Engineer: The target is a bacterial SnoaL-like polyketide cyclase, possibly just one domain: MKVSALELTQLFIEEAFNKGNLSALDKIIHPNYLYRSPGNEVKGIDELKAFISAFRHGFPDLSLKIDDQVFAEDKACTSFTLTGTHMEEFMGIPATNRQVNVHGIVMSRFQDNKILEDWEVLDELSLLQQLGVVPDLS

The starting binder is a nanobody, numbered sequentially along its chain: EVQLVESGGGLVQPGGSLRLSCVGSGRLSSTYQLGWYRQAPGQEPEFLARINGLGLAIYADSVKGRFTISRDLAKSTVYLQMDYLKPEDTAVYYCNARKLGSEPDAWGQGTQVTVSS

How does it sit?

Analyst: Structures and binding effects here are all computed from predicted interfaces, not measured. The binder's Q33, N52 and L100 lie along the target's strand around N40 and E41. Binder R50 and R98 form salt bridges with target E47, and binder D105 with target K43. In CDR2, L56 and I58 meet a hydrophobic patch around target M91.

Engineer: What's your best estimate for N52H/R98Q: stronger, weaker or unchanged binding?

Analyst: Far weaker, by this estimate. Binder N52 hydrogen-bonds to target N40, while R98, in CDR3, holds target E47 and the E41 backbone. The variant has no reliable pose, and either substitution could be responsible.

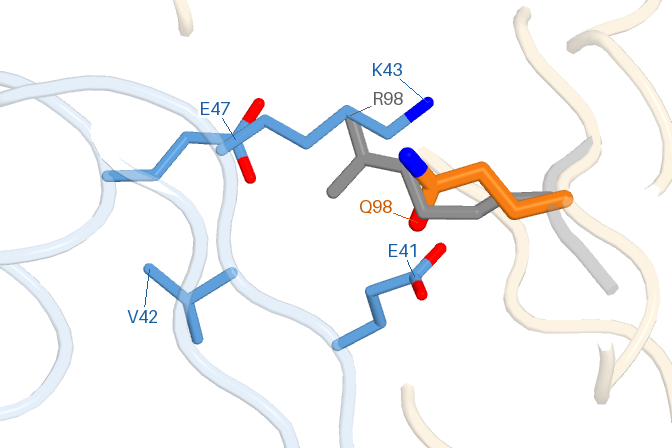
R98Q overlaid on the baseline pose near target E41, K43 and E47, with the old side chain gray, the new orange and target residues blue. Throughout, dashed lines are the polar contacts of just the one model drawn; the text goes by what most predictions agree on, which may be fewer bonds.

Engineer: Does D105G make it bind better?

Analyst: No, predicted binding is much worse, with no convincing placement. Glycine removes CDR3's salt bridge to target K43. It may also loosen the loop, but that is inference.

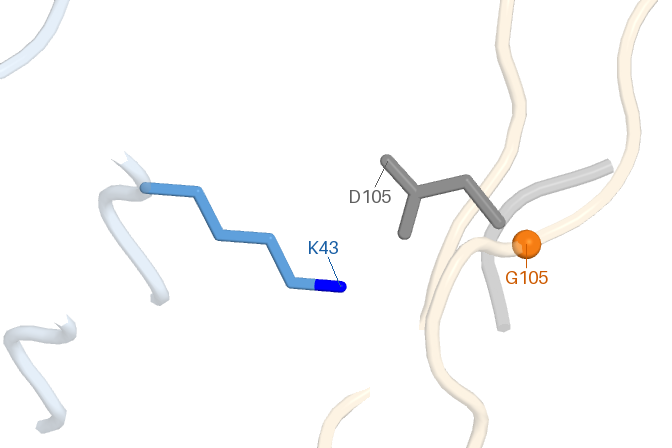
D105G overlaid on the baseline pose beside target K43.

Engineer: How would you describe the impact of R50L/R98L?

Analyst: Strongly negative, most likely. Both salt bridges to target E47 disappear. Binder L50 only grazes target E41 and E47, and L98 rests against E41. Leucine probably makes a poor partner for these carboxylates.

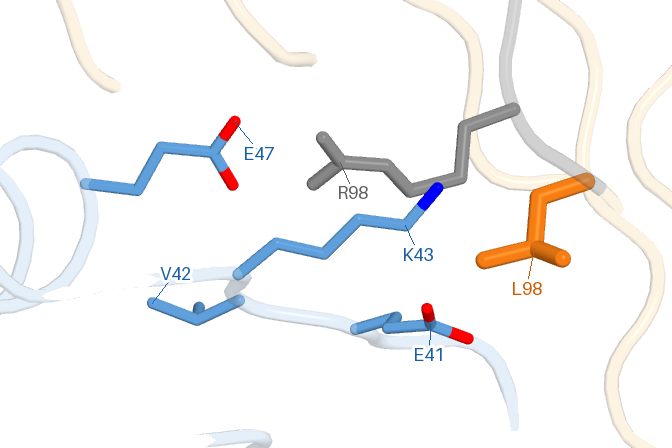
R98L with target E41, V42, K43 and E47.

Engineer: Does L56P/R98H leave binding intact?

Analyst: No, it is predicted to impair it badly, leaving no dependable pose. Binder L56 normally covers target M91 and I93. Proline may distort CDR2, and histidine lacks arginine's reach and steady charge, but their effects can't be separated.

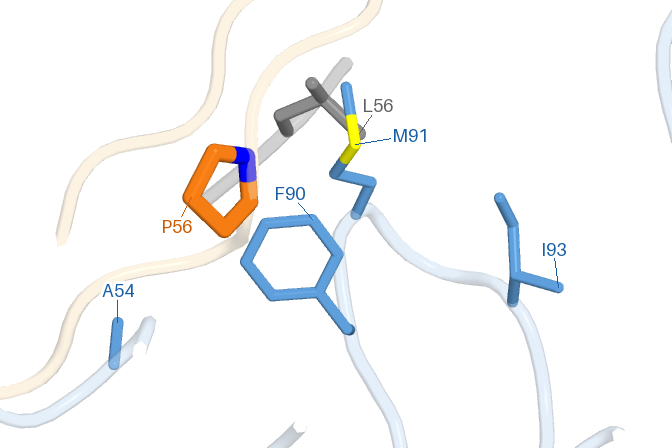
L56P near target F90, M91 and I93.

Engineer: Would you expect R98Y to strengthen, weaken or preserve binding?

Analyst: Weaken it, by this estimate. Tyrosine gives up the salt bridge to target E47, lying instead along target R36 and G39 through E41 and hydrogen-bonding to the S37 backbone. The pose shifts, bringing binder L54 against target E124 and L128, but the new contacts apparently don't compensate.

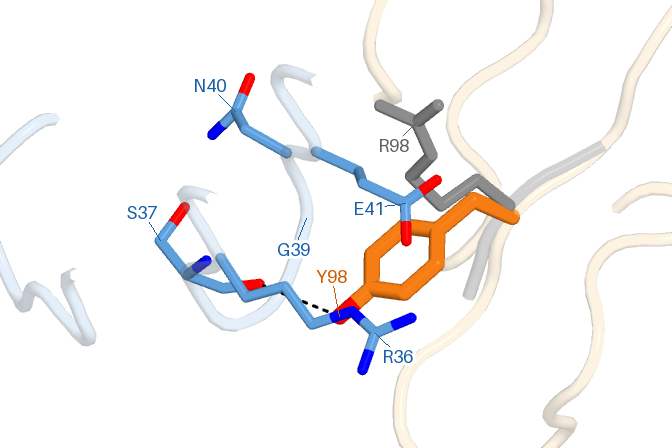
R98Y near target R36, S37 and E41, with the old binder overlaid on the new pose.

Engineer: Is T31N/Q33L any better?

Analyst: No, modelled binding goes down. CDR1 position 31 has no lasting contact either way. Binder L33 still sits against target N40 and E41 but loses glutamine's hydrogen bond to the E41 backbone. That may be the cost, despite a new salt bridge from binder R98 to E41.

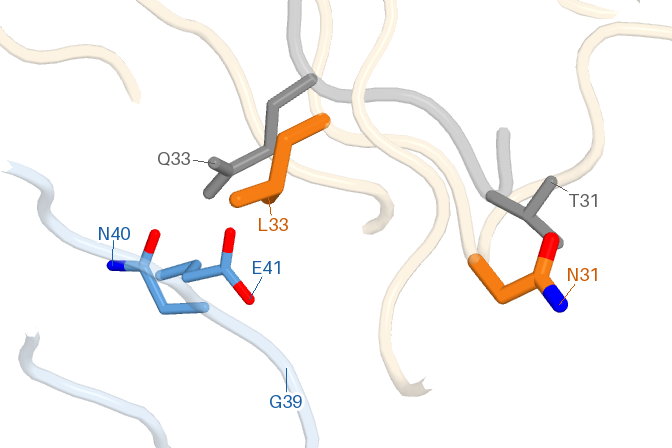
Q33L and T31N with target G39, N40 and E41.

Engineer: What impact does R98K/G101A have?

Analyst: Very negative, most likely, and the pose is uncertain. Lysine keeps the charge but lacks arginine's broad hydrogen-bonding head. Alanine adds a methyl where binder G101 brushes target E41. Either could disturb CDR3.

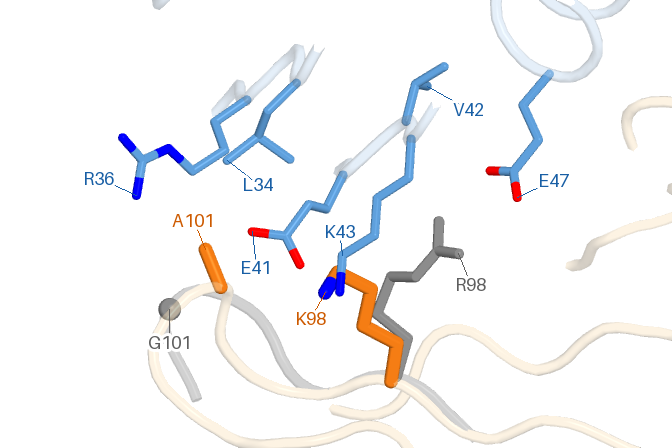
R98K and G101A overlaid on the baseline pose near target E41, K43 and E47.

Engineer: Does binding survive T31D/I58V?

Analyst: Yes, and it is predicted to improve, so this becomes the baseline. Binder D31, like the threonine, makes no steady contact. The smaller V58 keeps isoleucine's packing against target F51 and M91, though not A50 in this model. The contacts don't explain the gain.

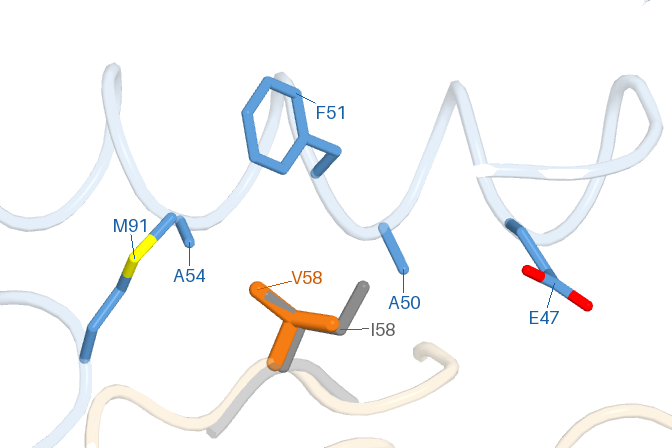
I58V with target A50, F51 and M91.

Engineer: What's your estimate for L54Y/R98K?

Analyst: Much weaker predicted binding, with no trustworthy pose. Binder L54 only skims target E124 and L128, and a ring might not fit there. Lysine again replaces the well-connected R98, so tyrosine can't be blamed separately.

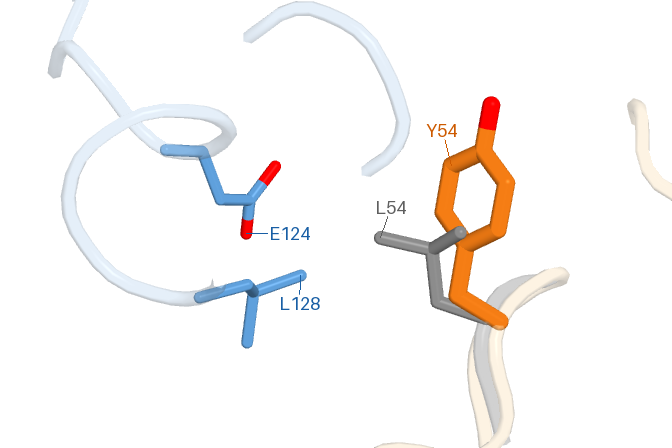
L54Y overlaid on the baseline pose near target E124 and L128.

Engineer: Does Y59F/R98N improve binding?

Analyst: No, computed binding falls sharply. Binder position 59 hardly meets target A50 with either ring. N98 hydrogen-bonds to target E41 but loses the E47 salt bridge, and binder F47 comes off A50. The short, neutral asparagine is the likelier cause.

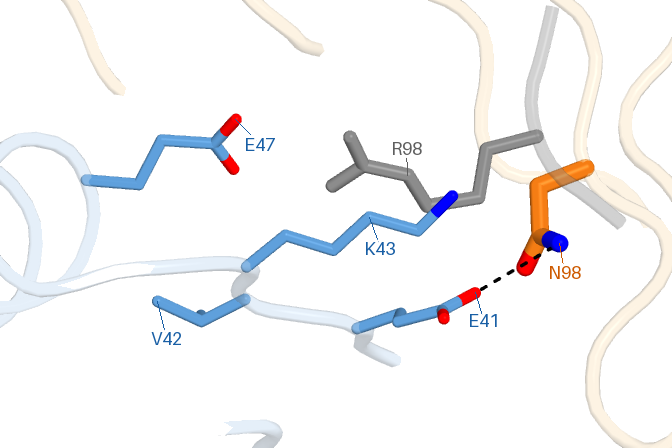
R98N with target E41, V42, K43 and E47.

Engineer: How would you describe the effect of A57T?

Analyst: Positive, most likely, and it joins the baseline. This CDR2 position already makes a backbone-to-backbone hydrogen bond with target M91. Threonine keeps it and adds a side-chain hydrogen bond to the same residue's backbone, plausibly securing the loop.

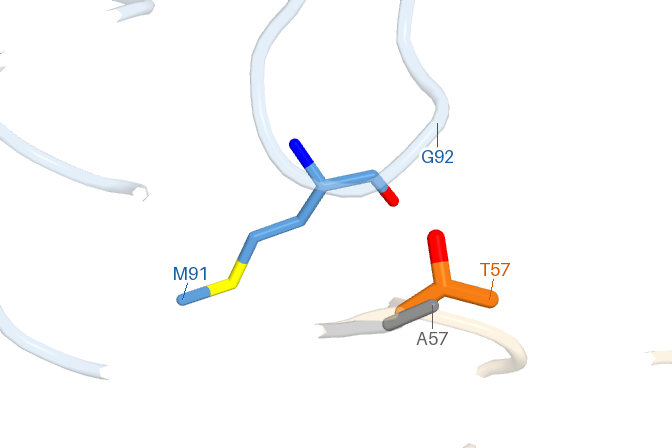
A57T beside target M91 and G92.

Engineer: Does L54F/G101M leave binding intact?

Analyst: No, the prediction is a severe loss, without a credible pose. In this baseline, binder G101 hydrogen-bonds through its backbone to target E41. Methionine could crowd that approach, or phenylalanine could fit poorly near target E124 and L128.

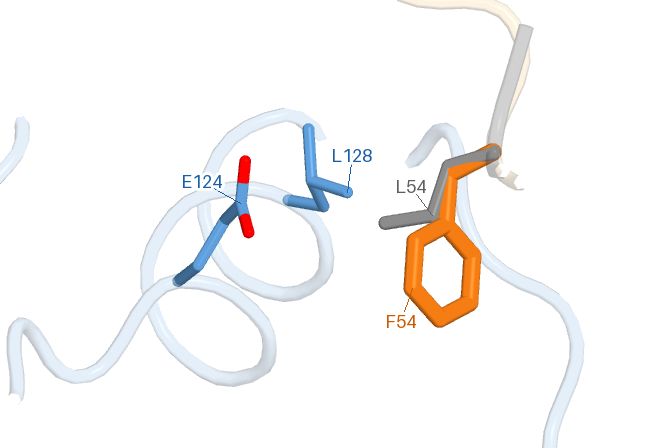
L54F overlaid on the baseline pose near target E124 and L128.

Engineer: Do you expect L56I/Y59D to strengthen, weaken or preserve it?

Analyst: Weaken it greatly, by this estimate. Binder I56 keeps target M91 but loses I93, while D59 stays marginal at target A50. The baseline's salt bridge from binder K64 to target E89 also goes. Perhaps the new aspartate competes for that lysine, but neither substitution is isolated.

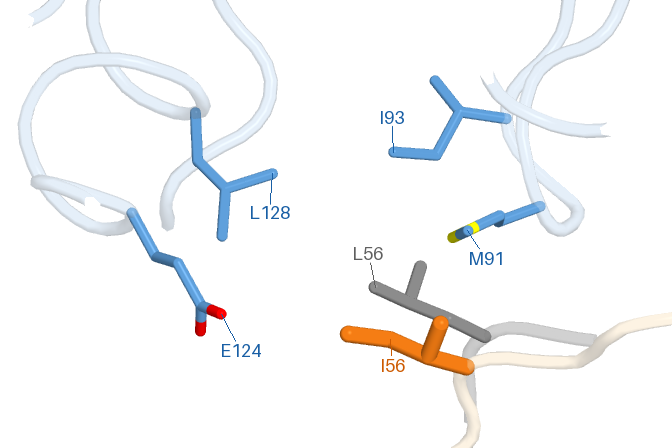
L56I near target M91 and I93.

Engineer: Does R98Y/S102G bind better?

Analyst: No, predicted binding stays about the same, and the baseline stands. Binder Y98 again trades target E47 for packing on R36, N40 and E41 and a hydrogen bond to the S37 backbone. Binder Y37 gains target K43, and binder R50 gains target F51, which may compensate. Position 102 has no steady contact either way. The baseline has changed since R98Y alone, so glycine can't be credited for the milder result.

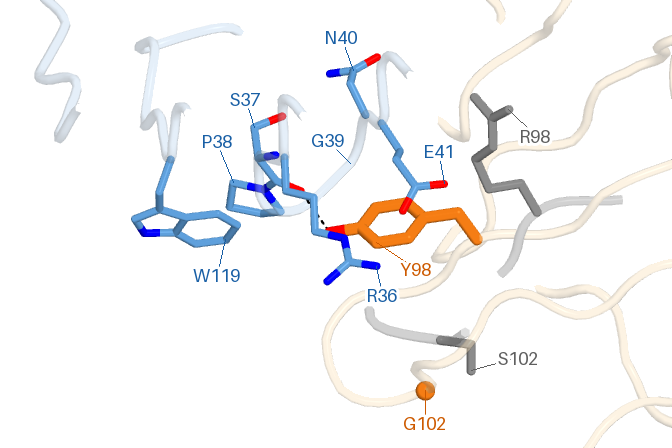
R98Y and S102G near target R36, S37, N40 and E41.

Engineer: And the impact of L54R/L56M?

Analyst: Positive, most likely, making this the new baseline. Where leucine made only glancing contact, binder R54 forms a salt bridge with target E124 and a hydrogen bond to the P38 backbone. Binder M56 keeps target M91 and exchanges I93 for F90, while binder K64 gains contact with target H57. Charge pairing and flexible hydrophobic packing could both contribute.

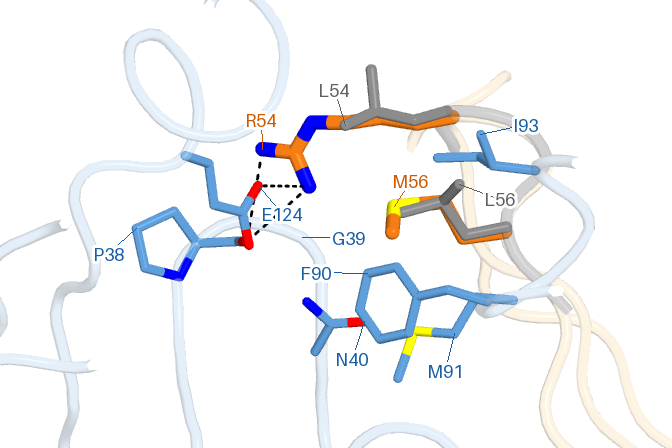
L54R and L56M with target P38, F90, M91 and E124.

Engineer: Does V58I leave binding intact?

Analyst: Yes, essentially untouched in the prediction, so valine stays. Both side chains meet target F51 and M91, although here only valine also contacts A50. That cautions against crediting the earlier gain to I58V alone.

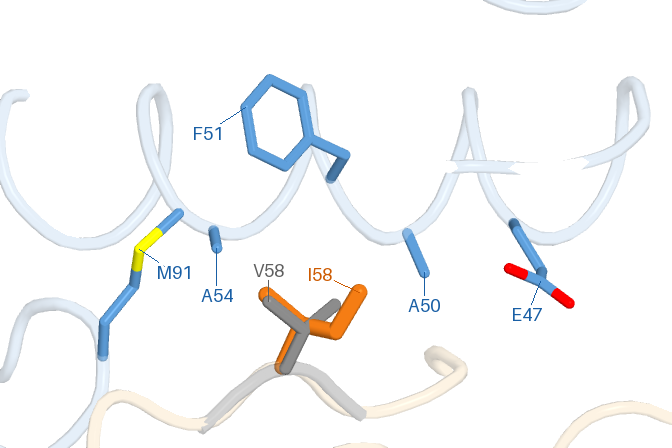
V58I with target A50, F51 and M91.

Engineer: Which design comes out best overall?

Analyst: The one carrying T31D/L54R/L56M/A57T/I58V, with a confidently modelled interface and far better predicted binding than the start: EVQLVESGGGLVQPGGSLRLSCVGSGRLSSDYQLGWYRQAPGQEPEFLARINGRGMTVYADSVKGRFTISRDLAKSTVYLQMDYLKPEDTAVYYCNARKLGSEPDAWGQGTQVTVSS

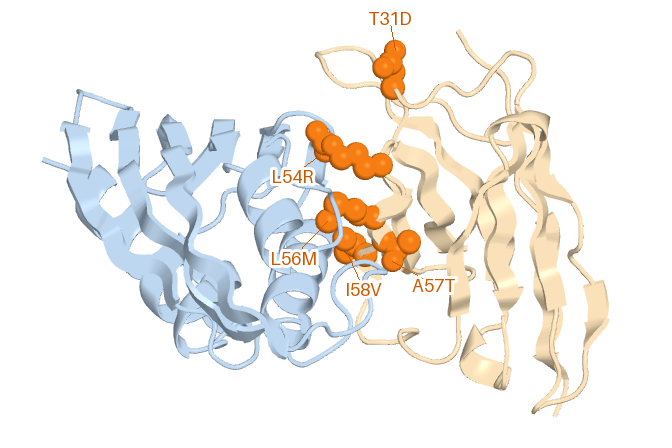
The final complex, with the target pale blue, the binder pale orange and side chains that differ from the start as orange spheres.

Engineer: What does this target want from a binder?

Analyst: The predictions favor polar partners along the target's N40 to K43 strand and neighboring E47. On the binder, that means Q33 and N52 for hydrogen bonds, R50 and R98 facing E47, and D105 facing K43. Tyrosine is the only replacement at 98 that holds level, and only in one context.

In CDR2, they favor arginine at 54 toward target E124, together with methionine at 56 against target F90 and M91. Threonine suits 57, beside the M91 backbone, and valine or isoleucine suits 58, against target F51 and M91. Aspartate at 31 is retained without a clear role.

They argue against removing the salt bridges to target K43 and E47. Leucine at binder 33, aromatics at 54, proline or isoleucine at 56, aspartate at 59 and anything larger than glycine at 101 also look risky, though each appears only alongside another substitution.